# A helical minibinder against an actinomycete N-acetyltransferase

The binder covers a largely helical surface of an N-acetyltransferase from Actinomycetes. The patch is rich in alanine, with proline, glycine and leucine among its other residues and serines at one end. Surfaces of this kind offer few charged partners, but leave small nonpolar groups and parts of the backbone within reach.

Target sequence: MTEIRPVRAADAPRLTGLLAQLGYPGEPGAVAGRLLAVLSSATQQVLIATPAGDSRIDGYVGVERRPPGLEQDERVEITGLVVDSAARRSGVGRALVRAAEQWAVQQGLHTIVVRSNVVRPESHSFYEGIGYRRKSTSHTYRKKV

Starting binder, 63 residues: ERLFDSVAKKLSPRERAAAYKMEGEAAEEIEKNPKLAKKYEELKKNPKATDKEILDFLMEVFQ

The binder's first helix runs from target S40 and A42 past L36 to A9 and A10, while its third helix covers the area around target P13 and A32. Each variant is made from the running best and compared with it, and substitutions always refer to the binder. All structures and outcomes here are computed predictions, untested by experiment.

## 1. A18->I

Binder A18, in the first helix, rests against target L39 and S40. The variant scores far below the starting design. No reliable binding pose emerges, possibly because a side chain that branches so near the backbone cannot fit where a methyl group sits.

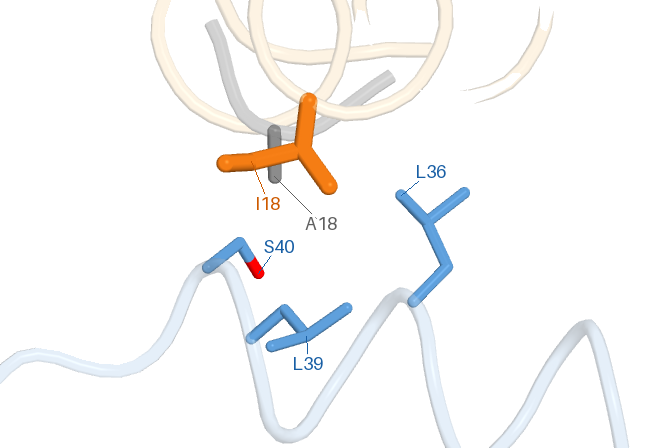
A18->I beside target L36, L39 and S40, with the old side chain gray, the new one orange and target residues blue. Here and below, any dashes link polar atoms that lie close in one sampled model; the text follows the consensus of the predictions, so the two can differ.

## 2. E15->Q + F62->W

Binder E15 touches target S40, and F62, in the third helix, lies over target A9, A10 and P13. The pair is expected to enhance affinity and becomes the running best.

Both new residues keep those partners. Elsewhere, binder M22, L55 and M59 gain target A32, G33 and G29 respectively, while binder A19 loses target L36 and M59 loses target P28. The broader indole may cover its patch more fully, though neither substitution is tested alone.

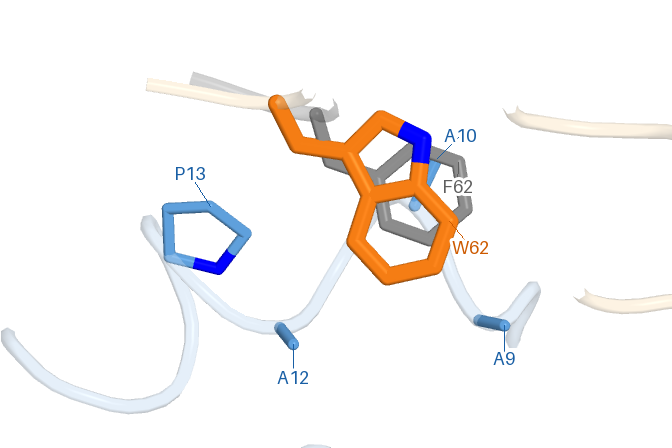
F62->W with target A9, A10, A12 and P13.

## 3. M22->F + E25->D

Binder M22 lies among target A9, A32 and L36, while E25 touches target R8 and A9 and hydrogen-bonds to the backbone of A9 and A10. This variant underperforms in silico, and its placement is uncertain. Aspartate may be too short to reach the backbone, or the rigid ring may fit less well than flexible methionine.

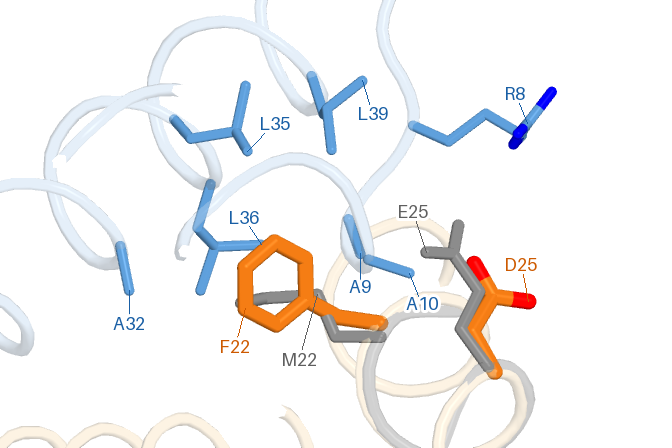
M22->F + E25->D with target residues including R8, A9, A10, A32 and L36.

## 4. R16->K + W62->F

Binder R16 has no lasting contact with the target, whereas W62 covers target A9, A10 and P13. The variant is predicted to bind more weakly.

K16 stays clear of the target and F62 keeps the same partners. Binder M22 loses target A32, and M59 trades target G29 for P28, undoing some shifts seen in variant 2. The smaller ring is therefore the likelier cause.

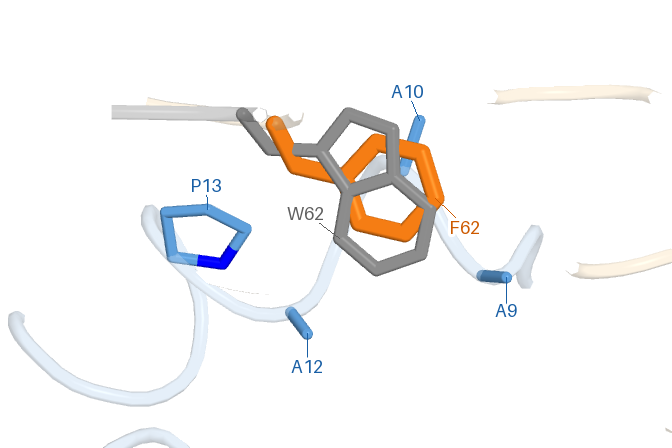
W62->F beside target A9, A10, A12 and P13.

## 5. R14->K + W62->F

Binder R14 lies against target S40 and A42, at the opposite end from W62 on target A9, A10 and P13. A large loss of affinity is predicted, and no dependable pose is found. Since variant 4 shares W62->F and suffers less, arginine's reach or its broad guanidinium group may matter at position 14.

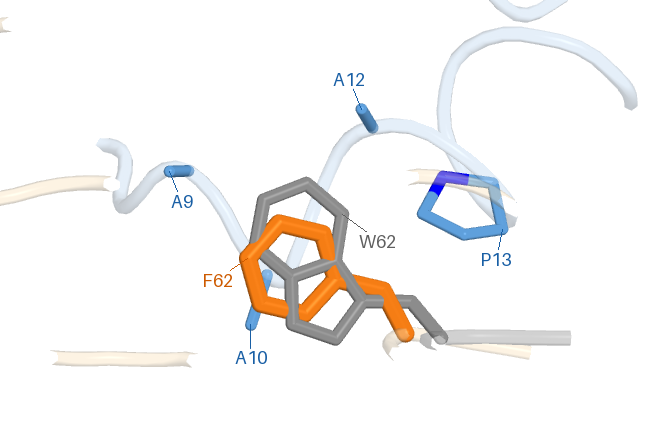
The W62->F substitution with target A9, A10, A12 and P13.

## 6. A26->G

Binder A26 sits in the first helix without a regular target partner. With glycine there, the design scores far below the running best and has no well-defined pose. Contacts do not explain this, although glycine may loosen the helix next to the hydrogen-bonding E25.

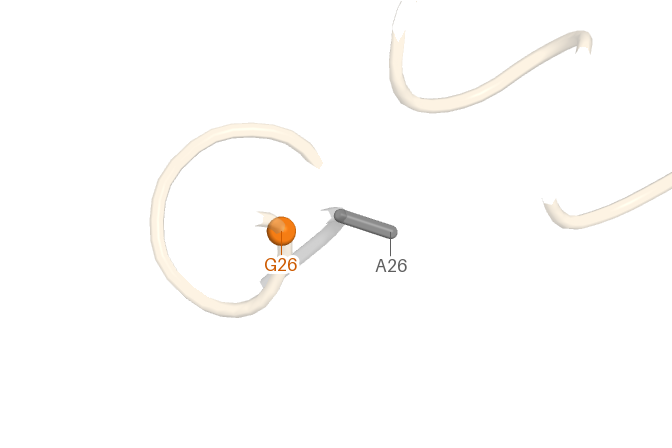
A26->G, with no target residue near enough to draw.

## 7. K21->R + D51->L

Neither binder K21, in the first helix, nor D51, in the third, engages the target consistently. The variant outperforms the running best in silico, and both substitutions are carried forward.

R21 grazes target L39 and L51 brushes target L36, while binder R14 loses target A42 and L55 loses target G33. Such light contacts explain little. One possibility is that both new side chains make better neighbors for the target's leucines.

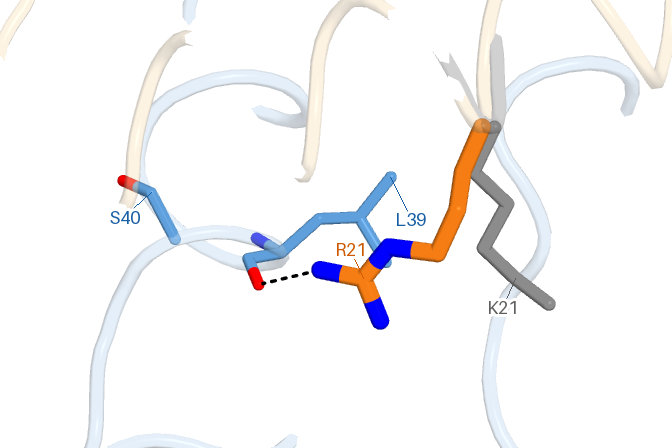
K21->R near target L39 and S40.

## 8. L55->V

Binder L55 reaches from the third helix to target A32. Valine is expected to reduce affinity sharply, and the binder can no longer be placed reliably. Valine is shorter and less suited to helices than leucine, and either property could be responsible.

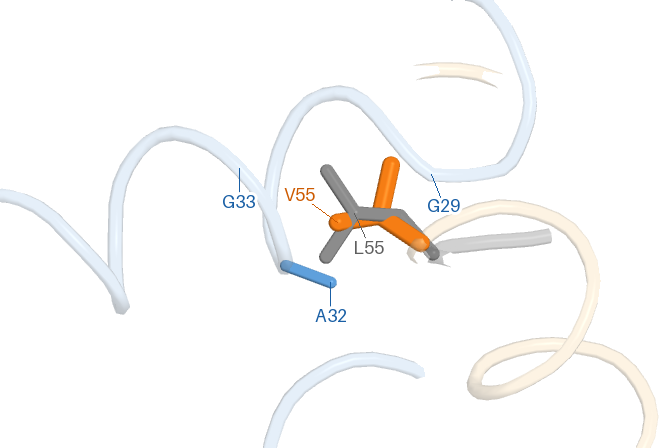
L55->V with target G29, A32 and G33.

## 9. W62->I

Binder W62 spreads its ring across target A9, A10 and P13. Predicted binding is far weaker with isoleucine, and no clear pose forms. Because this substitution stands alone, it suggests that nonpolar character is insufficient here without a broad, flat face.

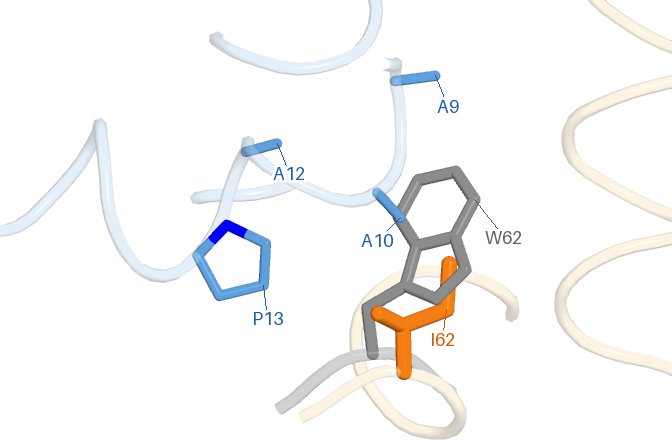
W62->I next to target A9, A10, A12 and P13.

## 10. Q15->W

Binder Q15 meets target S40. The tryptophan variant scores below the running best. W15 extends over target L36, A37 and S40, but binder M22 loses target A32. The bulky ring may gain its local contacts at the expense of the central fit.

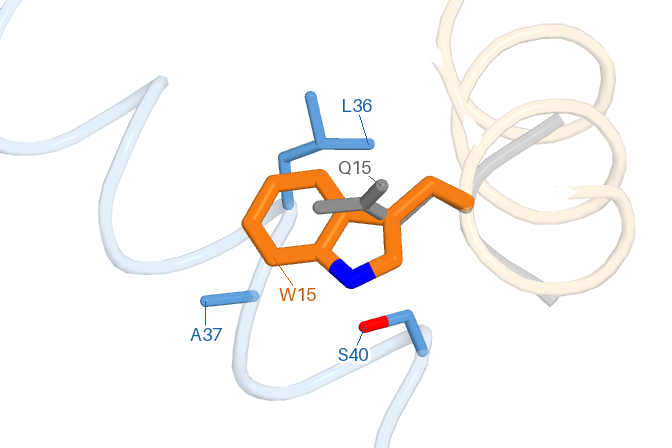
Q15->W with target L36, A37 and S40.

## 11. R14->F + A18->E

Binder R14 touches target S40, and A18 sits against target L39 and S40. Together the substitutions underperform in silico.

F14 keeps target S40, and E18 lies on target L36 and L39. Binder D56 gains a hydrogen bond to the backbone of target G29, but M22 loses target A32, and E25 loses target R8 and its bond to A9. The binder seems to shift to accommodate glutamate, which is more flexible than the isoleucine of variant 1.

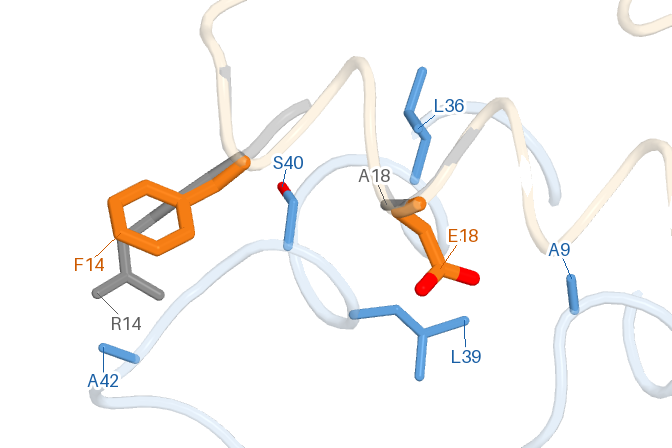
R14->F + A18->E with target A9, L36, L39, S40 and A42.

## 12. M22->F + D56->F

Binder M22 bridges target A9, A32 and L36, while D56 only skims target P28 and G29. The variant is predicted to bind much more weakly and lacks a trustworthy pose. Both variants containing F22 lose their placement, which casts suspicion on that ring without isolating it.

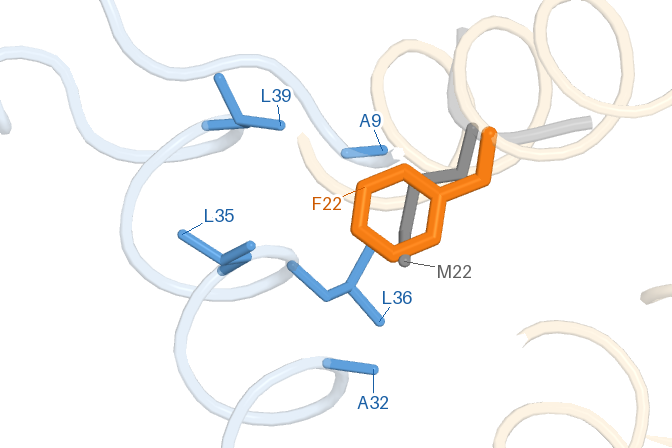
M22->F among target A9, A32, L35, L36 and L39.

## 13. L11->M

Binder L11 lies in the loop before the first interface helix and makes no persistent target contact. Methionine scores above the running best and is kept.

M11 just reaches target L36, binder R14 regains target A42, and Q15 eases away from target S40. The benefit may come from a subtle reseating of the helix, since the direct contact is faint.

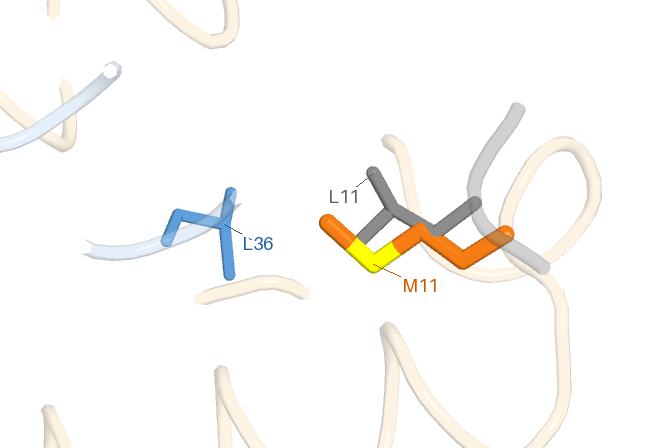
L11->M near target L36.

## 14. R14->W + W62->D

Binder R14 contacts target S40 and A42, and W62 caps target A9, A10 and P13. Computed affinity falls steeply, leaving no convincing pose. A small, charged aspartate is probably a poor match for the nonpolar patch, although W14 may contribute too.

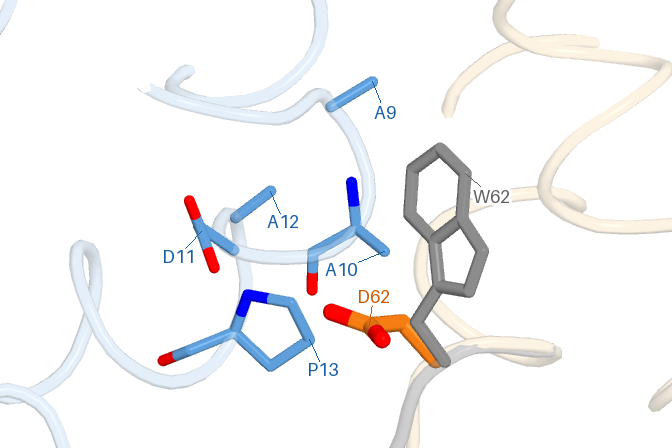
W62->D, with the variant laid onto the earlier design's pose, beside target A9, A10, D11, A12 and P13.

## 15. A18->S + M59->G

Binder A18 faces target L39 and S40, while M59 spans target A12, P13 and A32. This pair underperforms by a wide margin in silico.

S18 keeps its partners and hydrogen-bonds to the backbone of target L39, and binder R14 adds target S41. G59, however, has only glancing contact with target P28 and G29. Losing methionine's bulk, and perhaps some helix stability, plausibly outweighs the new bond.

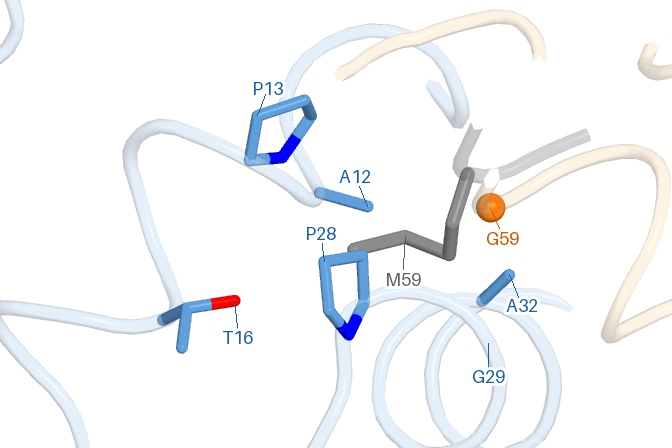
M59->G with target A12, P13, T16, P28, G29 and A32.

## 16. R14->M + W62->L

Binder R14 borders target S40 and A42, and W62 overlies target A9, A10 and P13. The substitutions are expected to reduce affinity greatly.

M14 adds target S41 and binder Q15 returns to target S40, but L62 no longer reaches target A9. Incomplete coverage at position 62 is a likely cause, in keeping with the isoleucine result.

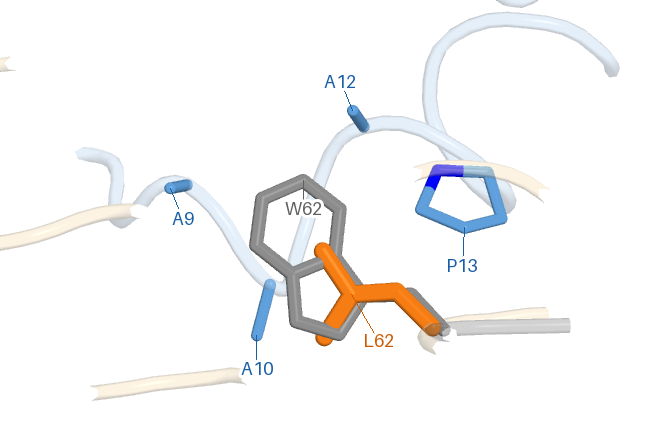
W62->L beside target A9, A10, A12 and P13.

## 17. R14->L + Q15->N

Binder R14 leans on target S40 and A42, while Q15 lightly meets target L36 and S40. Weaker binding is predicted for this variant. N15 hydrogen-bonds to target S40, and L14 keeps S40 but loses target A42. The bond may not repay the loss of arginine's reach, though the two effects cannot be separated.

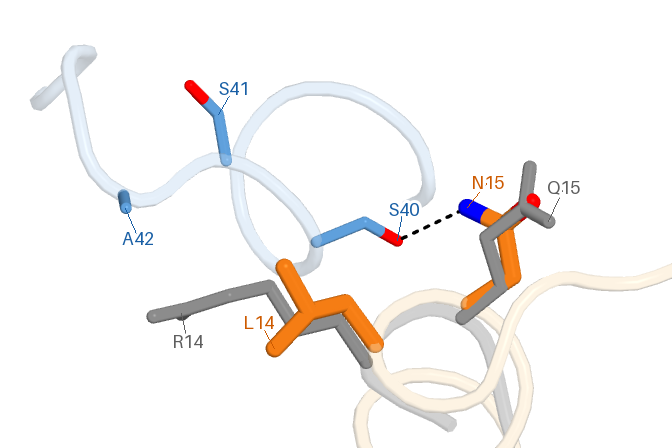
R14->L + Q15->N with target S40, S41 and A42.

## 18. W62->I

The substitution of variant 9 recurs, now alongside binder M11, with W62 still on target A9, A10 and P13. It again scores far below the running best and gives no settled pose. M11 apparently cannot compensate for the missing ring.

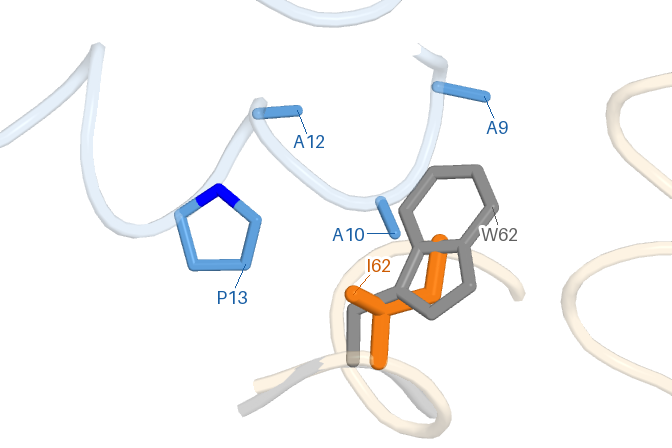
W62->I with target A9, A10, A12 and P13.

## 19. D56->T

Binder D56, in the third helix, makes marginal contact with target G29. Predicted affinity is essentially unchanged, and the running best keeps aspartate. T56 grazes target P28 instead, suggesting that neither small polar residue contributes much at this edge.

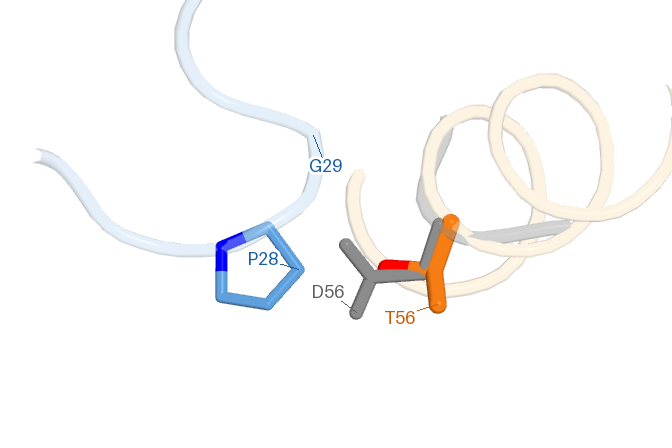
D56->T near target P28 and G29.

## The resulting design and what the target favors

The best design overall is variant 13, which carries L11->M + E15->Q + K21->R + D51->L + F62->W. It scores far above the start, and its interface is predicted with confidence.

Final sequence: ERLFDSVAKKMSPRQRAAAYRMEGEAAEEIEKNPKLAKKYEELKKNPKATLKEILDFLMEVWQ

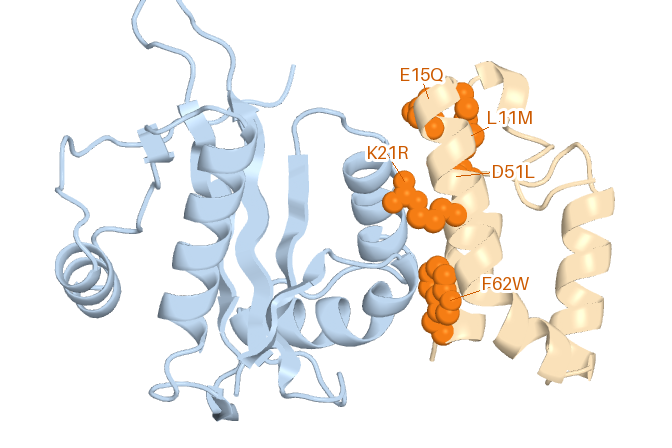
The final complex, with the target pale blue, the binder pale orange and side chains that differ from the start as orange spheres.

The predictions favor a close, mostly nonpolar fit, carried by binder positions 14, 18, 22 and 25 on the first helix and 55, 59 and 62 on the third. Single substitutions support a broad aromatic at 62, preferably tryptophan, over target A9, A10 and P13, leucine at 55 against target A32, and a small alanine at 18 against target L39 and S40.

Paired substitutions point less firmly to flexible methionines at 22 and 59, arginine at 14, and a glutamate at 25 long enough to bond to the backbone of target A9 and A10. At the binder's rim, the predictions favor M11 and the combination of R21 with L51, and they accept aspartate or threonine at 56.

They disfavor glycine in the contacting helices, β-branched residues at 18, 55 and 62, tryptophan at 15, and probably phenylalanine at 22. An extra contact or hydrogen bond brings no predicted gain in the variants that also give up part of the central fit.